User: What surface does this 77-residue minibinder cover on PurS, a subunit of bacterial phosphoribosylformylglycinamidine synthase?

Target: MKAKIIITPKKAVLDPQGKTVQNALEHMGYQGISAVHVGKYLEIEVAGDKETIRKQIDEACHKILSNPVIEDYRFELE

Starting binder: SKRLYMLVYVTMKNPSEKEINEVAEAFLEYVKRKYNDDDATVEILSVEEDEDLSNYKDIYEVLALYIDIKAIQELNQ

Computed backbone of the complex, before any changes:
Amino acid sequence: MKAKIIITPKKAVLDPQGKTVQNALEHMGYQGISAVHVGKYLEIEVAGDKETIRKQIDEACHKILSNPVIEDYRFELE
Amino acid sequence: SKRLYMLVYVTMKNPSEKEINEVAEAFLEYVKRKYNDDDATVEILSVEEDEDLSNYKDIYEVLALYIDIKAIQELNQ
Repeated sequence: MKAKIIITPKKAVLDPQGKTVQNALEHMGYQGISAVHVGKYLEIEVAGDKETIRKQIDEACHKILSNPVIEDYRFELE
Repeated sequence: SKRLYMLVYVTMKNPSEKEINEVAEAFLEYVKRKYNDDDATVEILSVEEDEDLSNYKDIYEVLALYIDIKAIQELNQ
């Protein structure tokens, strides 16, 4: 069973890393960039009961893998 | 096992396919320099319209890029 986890900054929150990337791309000559947001994508191989794993992944996303004040997360189990 | 990727959303105004590919390559070069990882790779996961920003004159596309940074993968093994 594979957990696919996406963690992204909330839309209204300042993203200094996203701004740094946008500035770098603009200095390389790329125009027309309106926004850049930097997040994380994780793939984790897991074994066990699907409902138990879902609860464990959700808890890990909330408490460890993201800062829920400034980030959103979502995940899928396959 | 686990794999960690950097995920980047780039919003572009009226991008061509050429411009999309150029931005993906530019971001890869940025990551190689920042992480000192000549073996890093980029993949375009999706290109989707941002319906909130788009209007009758301008289409805004959001590129979802993920970057495989080998130094990070080695630490996870």

Expert: It covers an exposed strand edge and a neighboring helix. The binder's first strand pairs with the target backbone from Gly32 to Glu45, while its first helix rests on target Val21, Ala24, Met28 and Tyr30. All structures and binding outcomes here are computed, not measured. Each round is compared with the template, the best design so far.

User: Identify the impact of Y5V on binding strength.

Expert: Predicted strength decreases. Binder Tyr5, in the first strand, pairs with the backbone of target Tyr41 and lies against Tyr41 and Glu43. Valine yields no reliable pose, perhaps because it covers less of that surface.

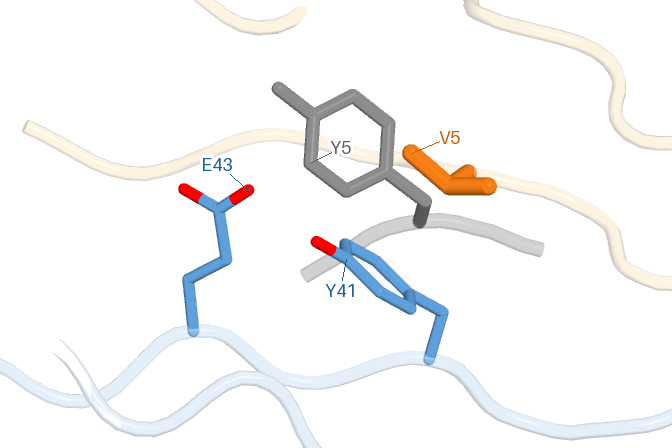
Y5V beside target Tyr41 and Glu43, with the old side chain gray, the new one orange and target residues blue. Throughout, dashed lines are the polar contacts of just the one model drawn; the discussion ignores those that don't recur across predictions.

User: Is the effect of Y66K on affinity positive, negative, or null?

Expert: Positive, as modelled. Binder Tyr66, in the third strand, has no stable contact, whereas lysine lies against target Tyr41 and forms a salt bridge with Glu43. That seems to outweigh binder Met6 leaving target Val38. This becomes the template.

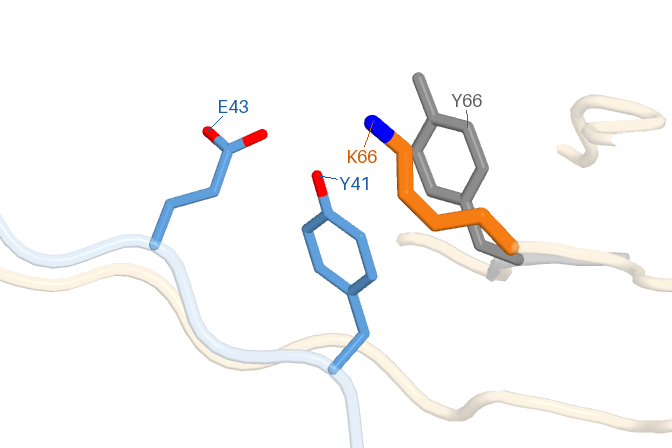
Y66K with target Tyr41 and Glu43.

User: Is binding better after Y5R+M12V, or not?

Expert: It's predicted to be far worse, with no dependable pose. The swaps remove the ring lying on target Tyr41 and Glu43 and shorten binder Met12, which grazes target Gly32. This round cannot separate their effects.

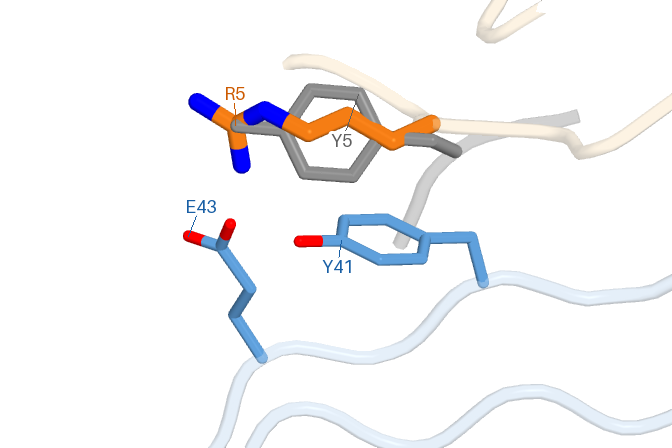
Y5R with target Tyr41 and Glu43.

User: Would K13R be a step backward?

Expert: No, the prediction is more like standing still, so the template stays. Either residue ends the first strand with a backbone hydrogen bond to target Gly32, which needs no particular side chain.

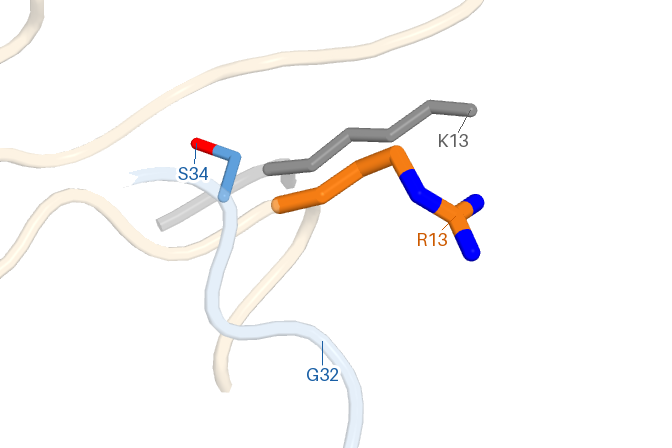
K13R near target Gly32 and Ser34.

User: What's the binding outcome of T11Q?

Expert: A large predicted reduction. Binder Thr11 sits against target Ser34 and Ala35 and pairs with their backbones. Glutamine keeps the pairing and adds hydrogen bonds to Ser34, but both it and binder Tyr60 lose their packing there, and binder Lys2 leaves target Ile44. Fit may matter more than extra bonds.

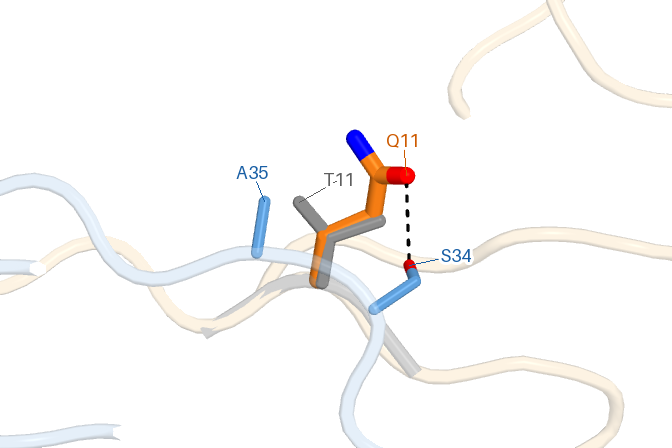
T11Q with target Ser34 and Ala35.

User: How does S1T+M12E affect binding strength?

Expert: Computed strength falls sharply, and no convincing pose remains. In the template, binder Ser1 pairs with target Glu45 and binder Met12 brushes target Gly32. A charge replacing methionine could be costly, but neither swap is isolated.

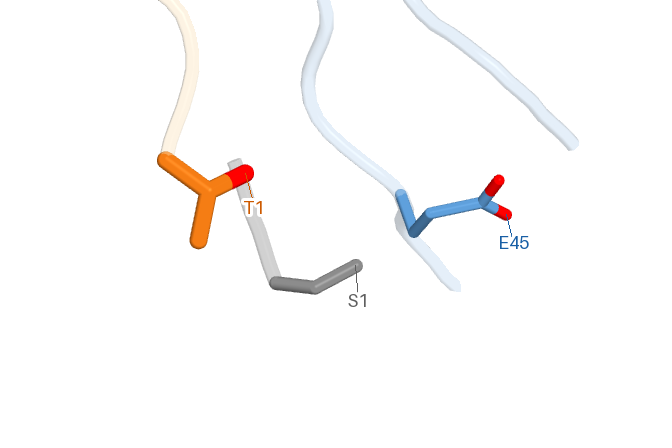
S1T near target Glu45, with the variant overlaid on the earlier pose.

User: Is Q77D positive, negative, or null for affinity?

Expert: Null, by prediction, and it isn't kept. Neither residue at the binder's tail holds a contact with the target.

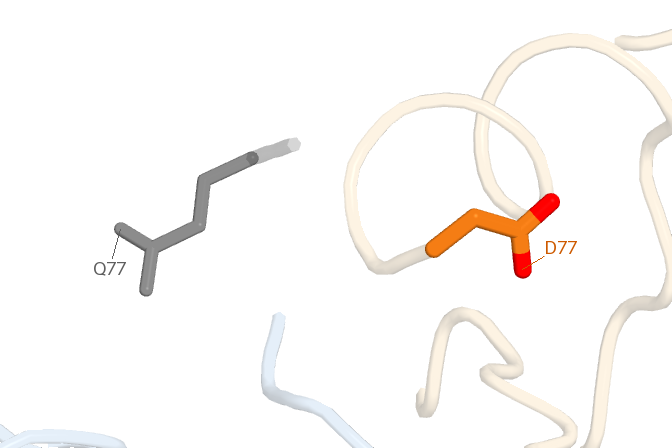
Q77D, with the old binder overlaid on the new pose and no target residue close enough to draw.

User: Is binding better after Y5L, or not?

Expert: It's modelled as far worse, without a trustworthy pose. Leucine is hydrophobic but, like valine and arginine, lacks the aromatic ring that target Tyr41 and Glu43 appear to favor.

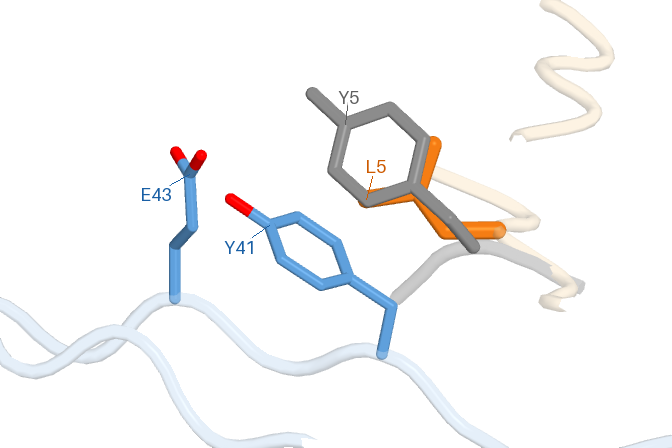
Y5L with target Tyr41 and Glu43.

User: Would T11I be a step backward?

Expert: Yes, expected binding worsens greatly, and the binder has no reliable placement. Isoleucine keeps threonine's branching but adds bulk and drops the hydroxyl, which may not suit target Ser34 and Ala35.

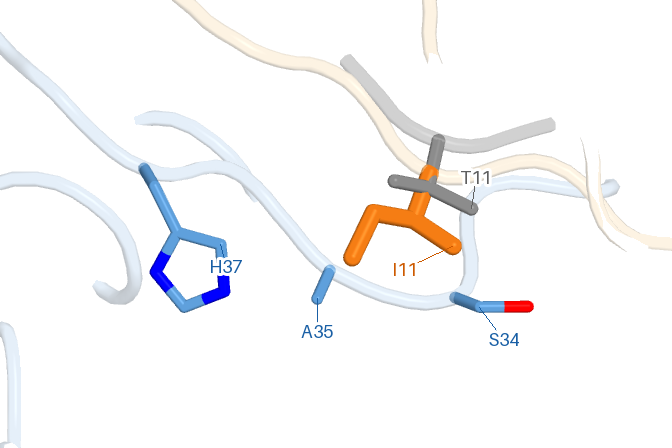
T11I with target Ser34, Ala35 and His37.

User: What's the outcome of D50Y+L75I?

Expert: A large reduction in predicted binding, with no credible pose. Neither binder Asp50, in a loop, nor Leu75, in its second helix, steadily touches the target, so contacts don't explain this.

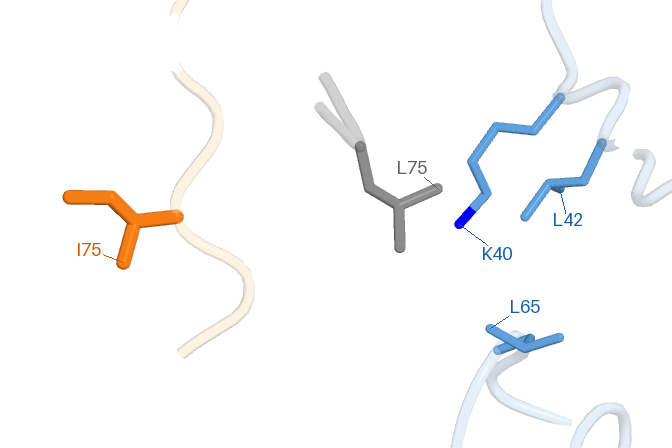
L75I near target Lys40, Leu42 and Leu65, with the variant overlaid on the earlier pose.

User: Identify the impact of T11V on binding strength.

Expert: Modelled strength decreases greatly. Valine retains the contacts with target Ser34 and Ala35, yet the binder's first three residues lose theirs with target Glu43 to Glu45. Valine nearly matches threonine's shape, so the three swaps here suggest a need for both small size and a hydroxyl.

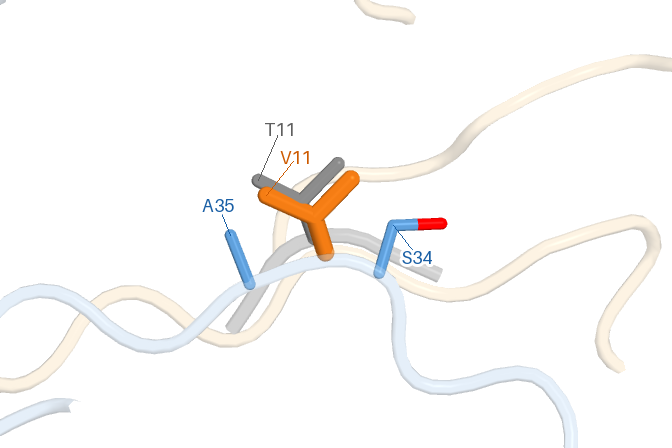
T11V with target Ser34 and Ala35.

User: Is the effect of V8M positive, negative, or null?

Expert: Negative for predicted affinity. The template's Val8 only skims target Val36 and His37. Methionine reaches target Val38, and binder Asp50 gains a salt bridge with target Lys11, but the binder's first three residues again disengage. Bulk in mid-strand may disturb the pairing.

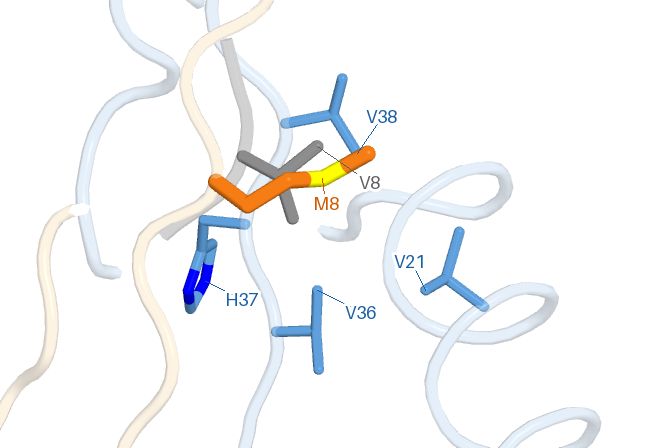
V8M among target Val21, Val36, His37 and Val38.

User: Is binding better after M12V alone, or not?

Expert: It's predicted to be worse. Both residues just graze target Gly32, but binder Val23 and Phe27 lose contact with target Tyr30 and Leu25, respectively. Methionine may help seat the binder's helix. The drop is smaller than with Y5R+M12V, implicating Y5R there too.

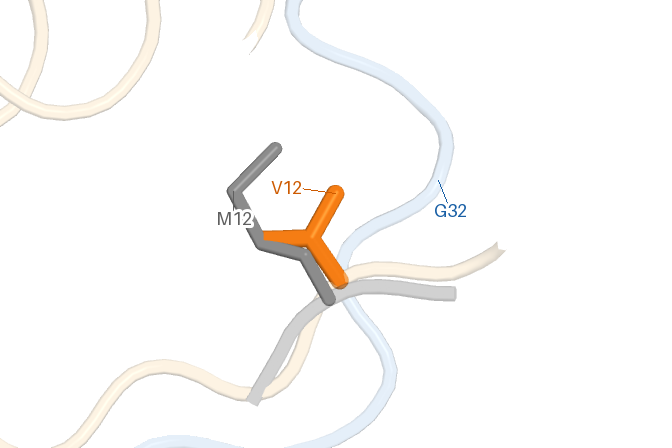
M12V near target Gly32.

User: Would K2I+Y9E be a step backward?

Expert: No, a large predicted step forward, and both swaps join the template. Binder Ile2 lies on target Ile44 as lysine does, but is more hydrophobic. Binder Glu9 keeps tyrosine's contacts with target Thr8 and the His37 backbone, adding a salt bridge to Arg74. Among other shifts, binder Met6 and Leu7 pick up target Val38 and Tyr41, while binder Phe27 leaves target Leu25. Either swap, or both, could be responsible.

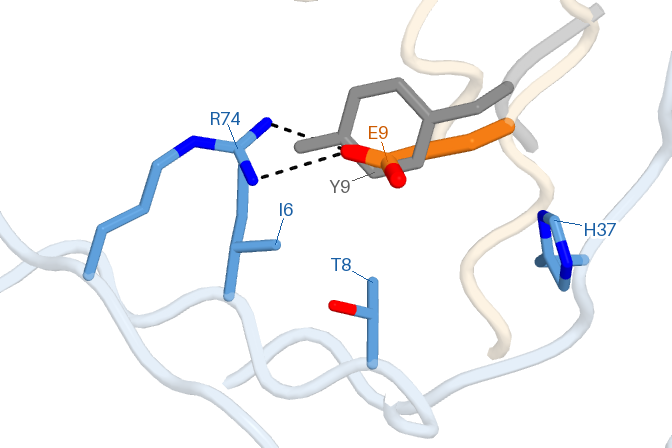
Y9E with target Ile6, Thr8, His37 and Arg74.

User: What's the binding outcome of F27V?

Expert: A computed improvement, giving a new template. In the binder's first helix, Phe27 touches target Val21, whereas valine meets target Leu25. Binder Met12 gains target Ile33, though binder Ala26 loses target Met28. The smaller hydrophobic side chain may let the helices settle together better.

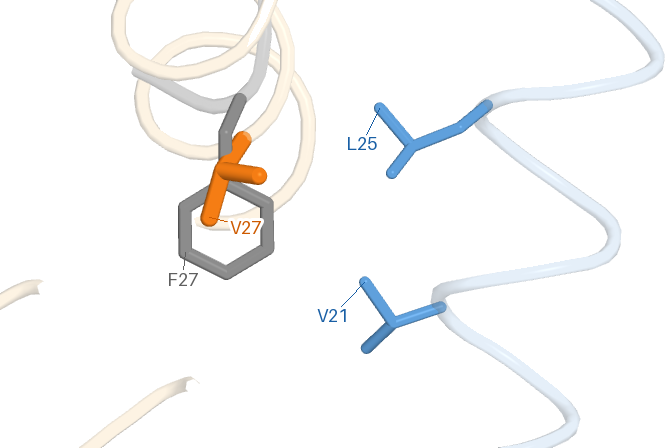
F27V with target Val21 and Leu25.

User: How does R3I affect binding strength?

Expert: Predicted strength is essentially unaffected, so binder Arg3 stays. Both residues bond to target Glu43 through the backbone, which probably makes the charge dispensable.

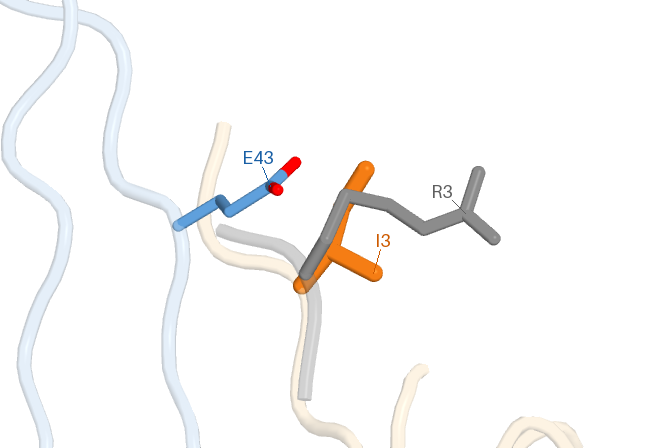
R3I beside target Glu43.

User: Is I2V+R33L positive, negative, or null?

Expert: Null for modelled affinity, leaving the template unchanged. Binder Val2 still lies on target Ile44. In the binder's first helix, Leu33 gives up only arginine's glancing contact with target Met28.

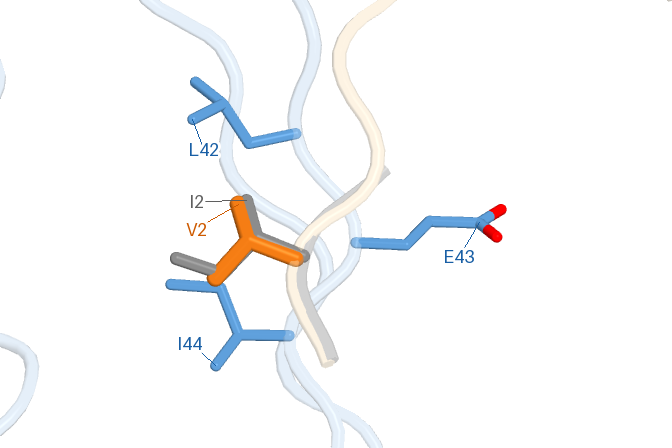
I2V with target Leu42, Glu43 and Ile44.

User: Which design is best overall?

Expert: The one carrying K2I+Y9E+F27V+Y66K, predicted to bind far better than the start, with a confidently modelled interface.

Its sequence: SIRLYMLVEVTMKNPSEKEINEVAEAVLEYVKRKYNDDDATVEILSVEEDEDLSNYKDIYEVLALKIDIKAIQELNQ

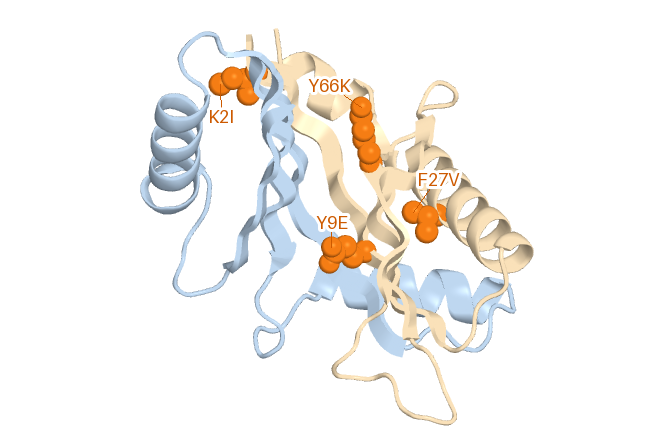
The whole final complex, with the target pale blue, the binder pale orange and side chains that differ from the start as orange spheres.

User: What does this target want from a binder?

Expert: The predictions favor a strand paired along the whole edge from target Gly32 to Glu45. On that binder strand, they prefer aromatic Tyr5 against target Tyr41, small hydroxyl-bearing Thr11 by target Ser34, compact Val8, and methionine over valine at position 12.

They also favor complementary charges, with binder Lys66 at target Glu43 and binder Glu9 at target Arg74, though Glu9's benefit is seen only alongside a hydrophobic residue at binder position 2. On the binder's helix, a small hydrophobic residue at position 27 suits target Leu25.

Binder positions 3, 13 and 77 tolerate the swaps tried. The predictions argue against removing the ring at position 5, replacing Thr11, crowding position 8, or assuming that residues outside the interface are free to change.